# Substitutions in a minibinder against ferrous iron transport protein A

The target is ferrous iron transport protein A from a Myxococcales bacterium.

Target sequence: MPPPSSPPSLARSAPARTLDSLANGASGRVVEVRLDPGDAAWLSAVGIGVGETLTVLRRALLGGPLHIATEAGGEFALGAPLAKGIVVADDP

Starting minibinder: SNLSRLPEKFAFARPASKKGKEAREEVQKLKPYLSKEQVEFIIKQLKAVIPPDDEKWQEVIEAFEELLKELQ

Predicted starting complex, target first:
């Protein structure tokens, strides 16, 4: 008698989503940067990279920019096209 | 650089506040790389998301407004 099949074993984590999808006041930890190497290098140089927790302080309407902060207190204005390439896991 | 490479992929890192004129200096470094239209776009984007009472960010906006006058 074969053992009962079980669902695939996956490490459960908070759902990954793009930075631009977070609500105002929400935070997420960067888990991946899906941008061309020049943009990724610039973001990394200013402190936005895998492992960093980002907070969306505000956003403009109609797909406008985000005002974001890092844990270290750096602040950035970031256009939606770049924010769509920054994958975060939700943080409460 | 405080500004990303492309205007449609806008990103700007606010300069550290302990150097009082740093916003003007950082923005002036961008002058050779920006057209009038790009500076107008940057100002519009910043004003859309930065509250008027954020003094450090308002210094950044003012620096871009001064740059815009130089490009006209």

Every structure and binding outcome here comes from computation, not from experiment.

## N2L/F10T

What follows when two binder loop residues change in N2L/F10T?

The mutant scores far below the starting design, which remains the baseline. Binder F10 rests against target A77 and forms a backbone hydrogen bond with target G79, while binder N2 has no steady contact. Losing the aromatic ring is the likelier cause, but the mutant has no reliable bound model to confirm it.

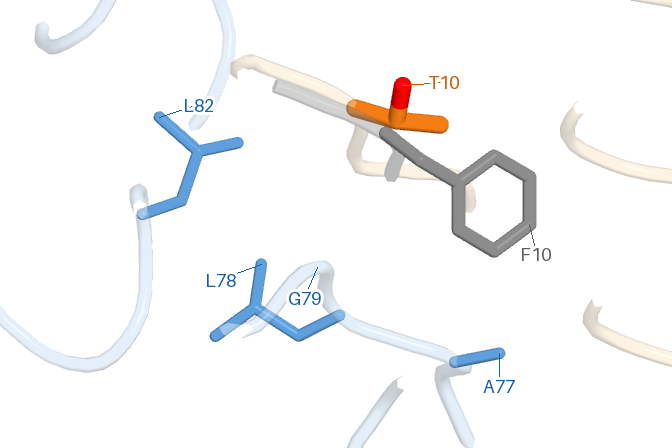
F10T beside target A77, L78, G79 and L82, with the old side chain gray, the new one orange and target residues blue. Dashes in these pictures mark polar contacts in a single prediction; some don't hold up in repeat predictions, and the text doesn't count them.

## F10I/A13Y

How does F10I/A13Y compare?

It scores below the baseline, and its placement is uncertain. Isoleucine keeps binder position 10 hydrophobic but branches close to the backbone. In the binder's strand, A13 lies against target F76, where tyrosine may be too large. Either substitution could be responsible.

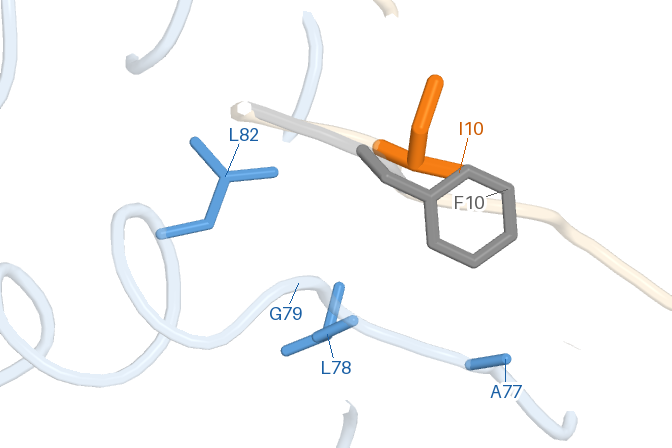
F10I with target A77, L78, G79 and L82.

## F12I/W57H

What does replacing two aromatic residues with F12I/W57H do?

The modelled interaction gets weaker. Binder F12 pairs its backbone with target A77. W57, in the binder's third helix, hydrogen-bonds to target H67 and E75 and lies against both, along with F76 and A77. Histidine probably cannot cover that much surface, though the mutant's contacts are unresolved and F12I may contribute.

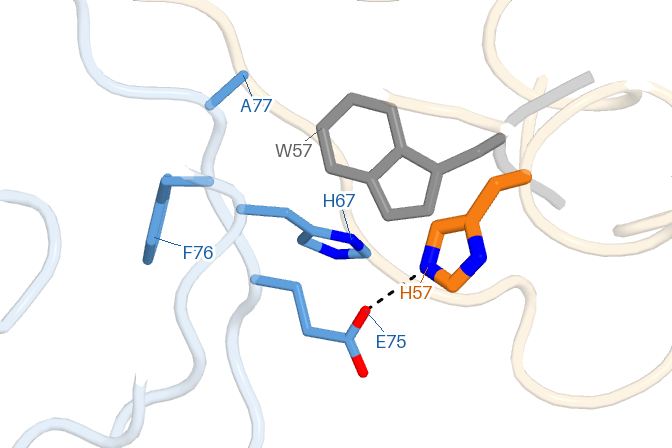
W57H with target H67, E75, F76 and A77.

## K9V/Q45N

How do the shorter side chains of K9V/Q45N fare?

The calculation strongly disfavors them and finds no dependable bound arrangement. Binder K9 forms a salt bridge with target D39 and touches L82, while Q45, in the binder's second helix, meets target P65. Valine cannot supply the charge, and asparagine may fall short of the proline.

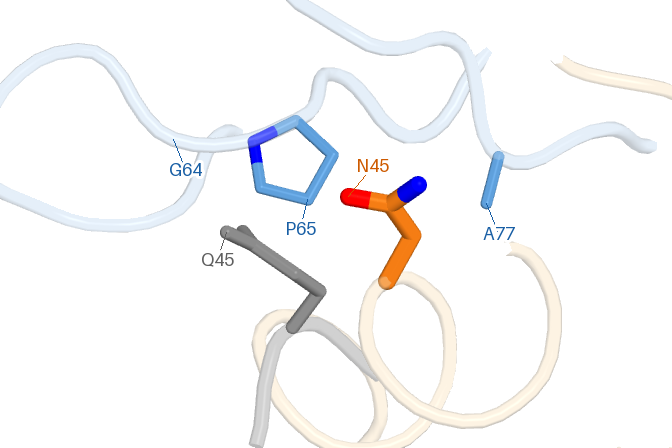
Q45N with target G64, P65 and A77.

## S4H/Q45H

What happens when S4H/Q45H introduces two histidines?

This mutant falls far below the baseline and cannot be placed with confidence. Binder S4 has no lasting target contact, so suspicion falls on position 45, where a rigid ring may fit target P65 less well than flexible glutamine. Neither substitution is tested alone.

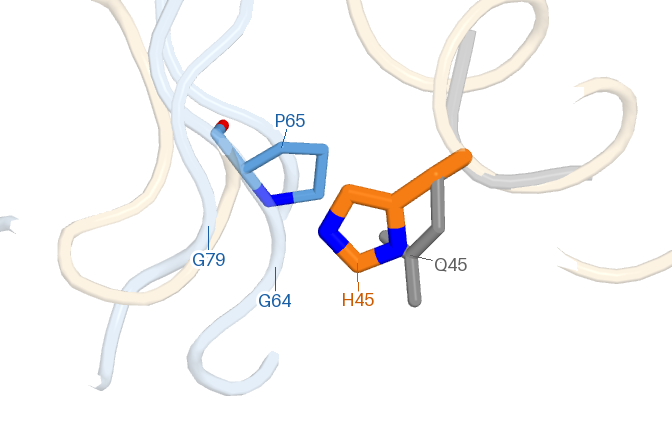
Q45H laid onto the baseline pose, near target G64, P65 and G79.

## V49W

What is the effect of V49W, in the binder's second helix?

The predicted interaction becomes much weaker. Binder V49 nestles among target R58, R59, P65, L66 and H67. No trustworthy complex emerges for the mutant, but tryptophan plausibly overfills a site suited to a compact side chain.

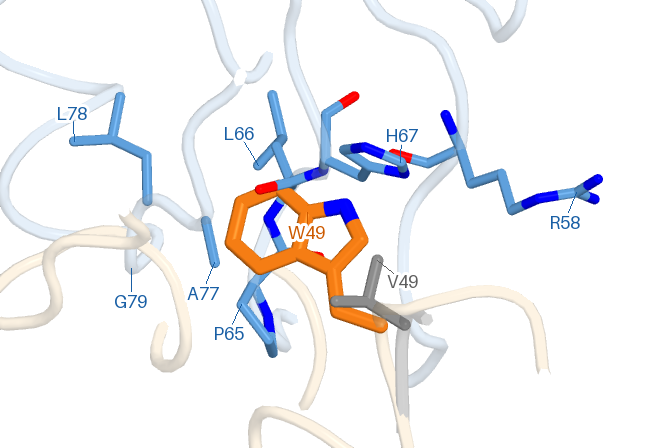
V49W superimposed on the baseline pose, with target R58, P65, L66, H67 and A77.

## S1D

Does S1D, at the binder's amino terminus, make a difference?

It scores below the baseline, with no well-defined binding position. The substitution adds a negative charge, but binder S1 has no steady partner on the target, so the contacts do not explain the result.

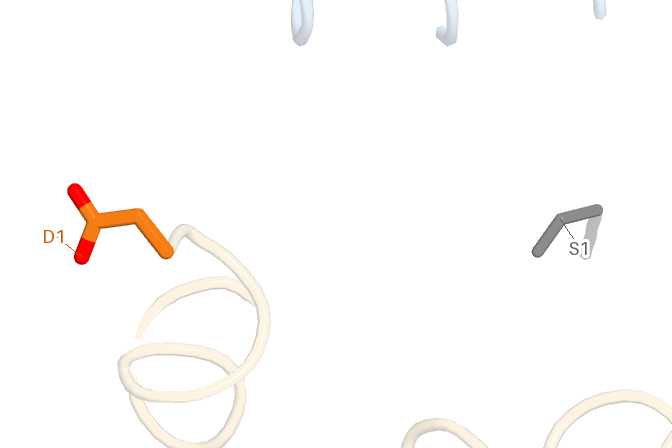
S1D laid onto the baseline pose, with no target residue close enough to draw.

## F10L/Q38D

Where does F10L/Q38D land?

It lands far below the baseline, and its bound geometry is unclear. Leucine may not reproduce the fit of binder F10 against target A77. Binder Q38 makes no regular target contact, but aspartate is a poor helix former and could unsettle the second helix.

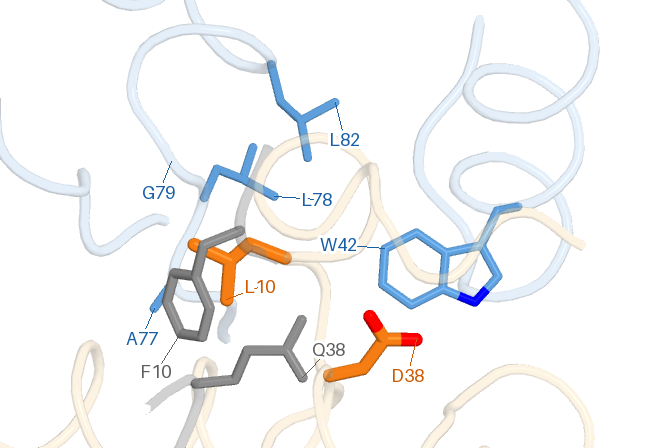
F10L/Q38D with target W42, A77, L78, G79 and L82.

## S1T/V49R

How does the calculation treat S1T/V49R?

It strongly disfavors the pair and gives no reliable pose. S1T is a mild change at a binder position without steady contacts. V49R puts a long, positive side chain where valine meets target R58 and R59, so crowding and repulsion are both plausible. Crowding would also fit V49W.

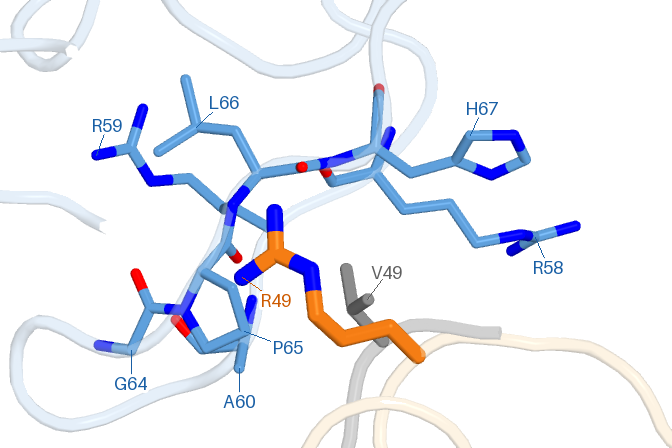
V49R overlaid on the baseline pose, near target R58, R59, P65, L66 and H67.

## A11Q/D54R

What comes of A11Q/D54R?

The modelled interaction weakens greatly, leaving the mutant's placement in doubt. Binder D54 sits near the like-charged target E75, so reversing its charge looks helpful on paper. However, binder A11 lies against target W42, where the larger, polar glutamine may not fit. The two effects cannot be separated.

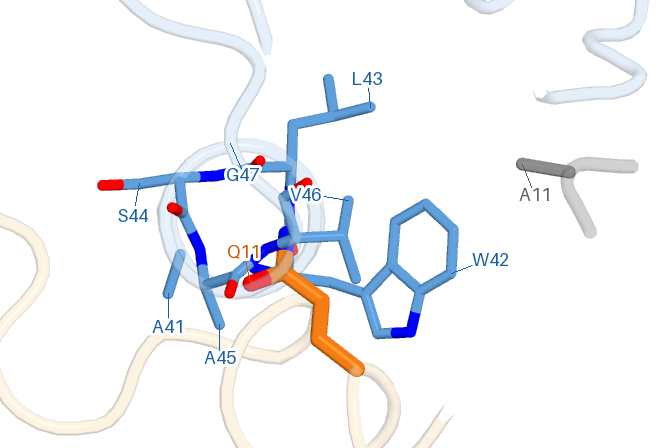
A11Q laid onto the baseline pose, with target residues A41 through G47, including W42.

## R5K/P51D

How do the loop substitutions R5K/P51D perform?

The mutant scores above the starting design and becomes the baseline. Binder K5 forms a salt bridge with target D39, whereas R5 has no steady contact. Binder D51 sits against target R58 as proline does, and the neighboring binder I50 gains a backbone hydrogen bond to that arginine. Either new bond could help, as could a negative charge beside target R58.

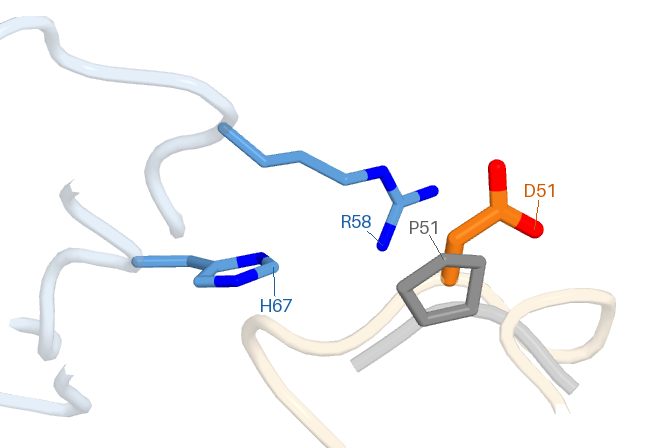
P51D with target R58 and H67.

## L3M/A13I

What does L3M/A13I do to this baseline?

It is disfavored by the calculation and is dropped. Binder position 3 has no steady contact as either leucine or methionine. At binder position 13, isoleucine loses alanine's contact with target F76. Together with the A13Y mutant, this suggests that a small side chain fits best there.

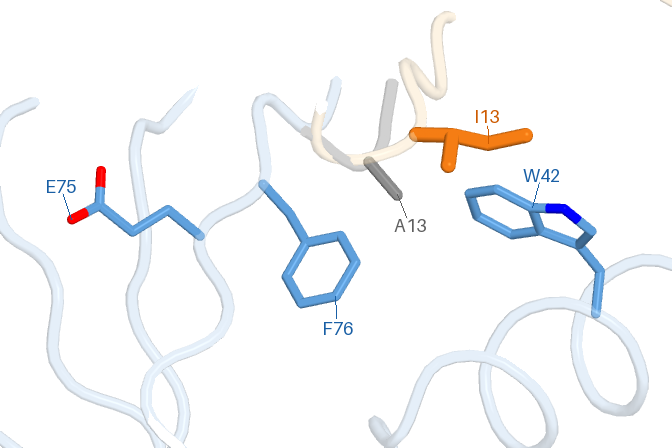
A13I with target W42, E75 and F76.

## L3M/S4V

And what of L3M/S4V?

The modelled interaction gets stronger, and both substitutions are carried forward. Binder M3 and V4 each graze target W42, where L3 and S4 make no consistent contact. A little more hydrophobic cover for the ring may account for the gain, although the contacts are faint and neither substitution is isolated.

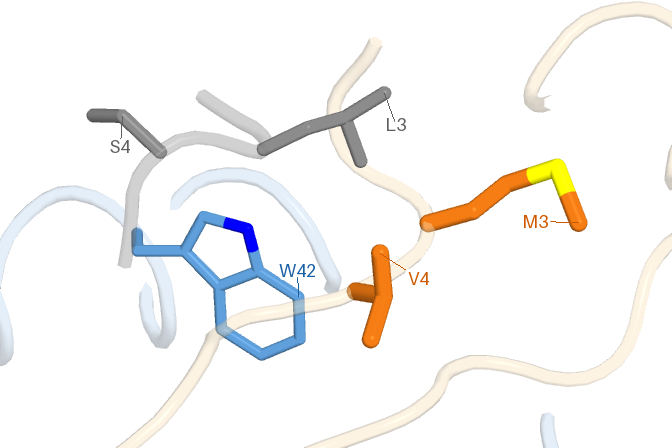
L3M/S4V beside target W42, with the previous binder laid onto the new pose.

## Y33Q

How does Y33Q, in the binder's first helix, turn out?

It is favored by the calculation and joins the baseline. Neither the aromatic tyrosine nor the smaller, flexible glutamine holds a target contact, so the interface offers no direct explanation.

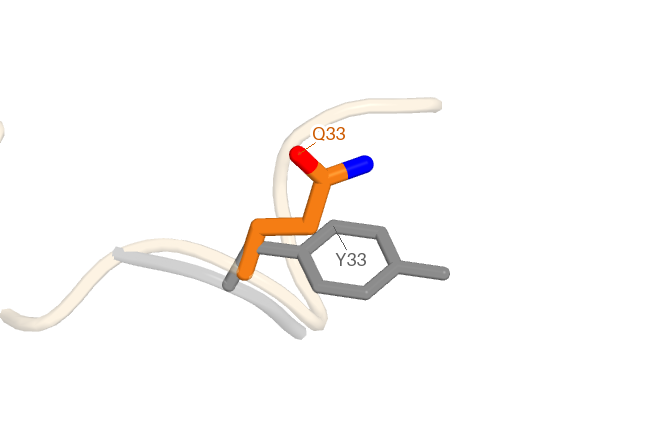
Y33Q, with no target residue near enough to be shown.

## F12W/R14M

What results from F12W/R14M in the binder's strand?

The mutant scores below the baseline and is set aside. Binder positions 12 and 14 keep their backbone hydrogen bonds to target A77 and E75, respectively, but methionine gives up arginine's salt bridge and packing with E75. Gains elsewhere do not compensate: the binder's I50 backbone bonds to target R58, its K56 pairs with target E75, and its W57 meets target A77. The cost could lie in the lost arginine or the bulkier ring at position 12.

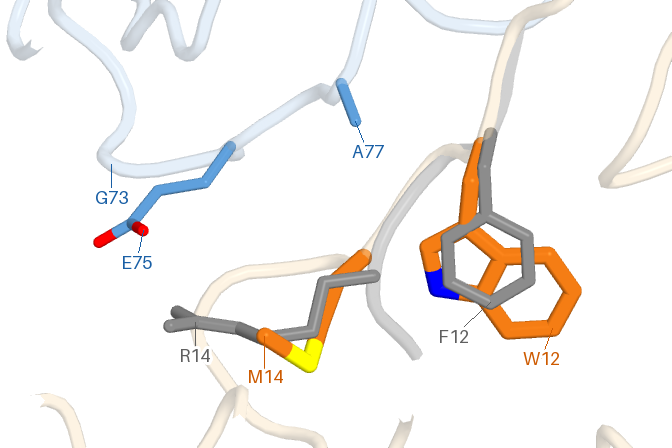
F12W/R14M with target G73, E75 and A77.

## K5R/F10L

How does the chemically conservative pair K5R/F10L fare?

It scores far below the baseline and yields no convincing complex. In the baseline, binder K5 lies against target D39, W42 and L82, with a salt bridge to D39, while binder F10 rests on target A77 and G79. Arginine keeps the charge and leucine the hydrophobicity, so shape probably matters. Both mutants containing F10L drop sharply, though each carries another change.

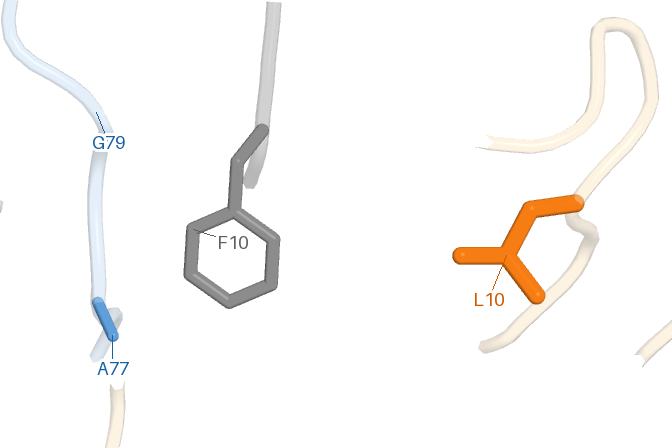
F10L placed on the baseline pose, with target A77 and G79.

## E8G/R14L

What happens with E8G/R14L?

The modelled interaction gets much stronger, making this mutant the baseline. Binder G8 loses glutamate's light touch on target P81, and binder L14 keeps only the backbone bond to target E75. Meanwhile, binder K9 gains packing with target L35 and P81, and binder A13 with target W42, although binder F10 loses its packing against target G79.

Glycine may let the loop settle more closely, but the credit cannot be divided. The salt bridge from binder R14 is evidently dispensable here, which hints that F12W contributes to the F12W/R14M result.

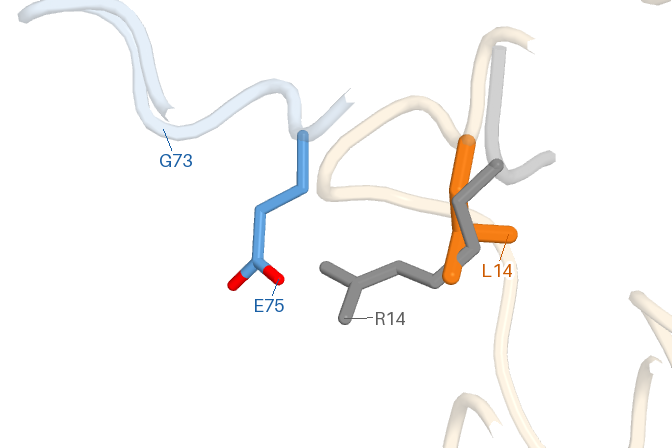
R14L with target G73 and E75.

## L3M/S4V/R5K/E8G/R14L/Y33Q/P51D

Which design comes out best overall?

The one combining these seven substitutions scores far above the start and has a confidently predicted interface.

Final sequence: SNMVKLPGKFAFALPASKKGKEAREEVQKLKPQLSKEQVEFIIKQLKAVIDPDDEKWQEVIEAFEELLKELQ

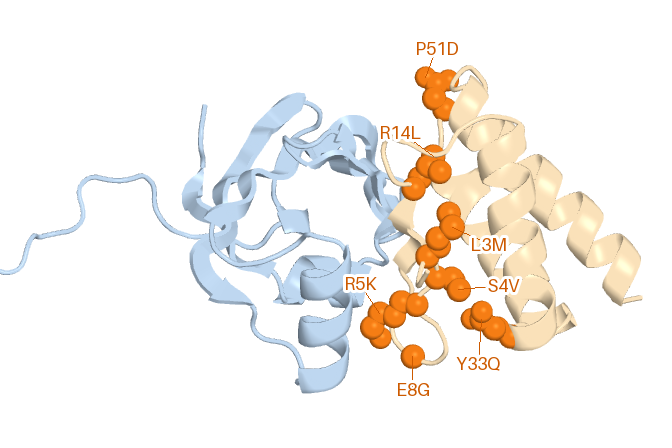
The final complex, with the target pale blue, the binder pale orange and side chains that differ from the start as orange spheres.

What does this target want from a binder?

The predictions favor backbone pairing between binder positions 10, 12 and 14 and target G79, A77 and E75. Along this stretch, they favor phenylalanine at binder positions 10 and 12 and small side chains at 11 and 13, where alanines together meet target W42, V46 and F76. Position 14 need not be charged.

On one flank, the favored design uses lysines at 5 and 9, whose charges pair with target D39 and whose long side chains together cover target L35, W42, P81 and L82. Nearby, it has hydrophobic residues at 3 and 4 and glycine at 8. On the other flank, compact binder V49 fits among target R58, R59, A60, P65, L66 and H67, while the large ring of binder W57 spans target H67, E75 and F76. Binder Q45, D51 and K56 add contacts with target P65, R58 and E75, respectively.

The predictions argue most directly against bulk at binder position 49. They also disfavor mutants that enlarge A11 or A13, or replace K9, F10, F12, Q45 or W57, though those lessons come from paired substitutions and are less certain.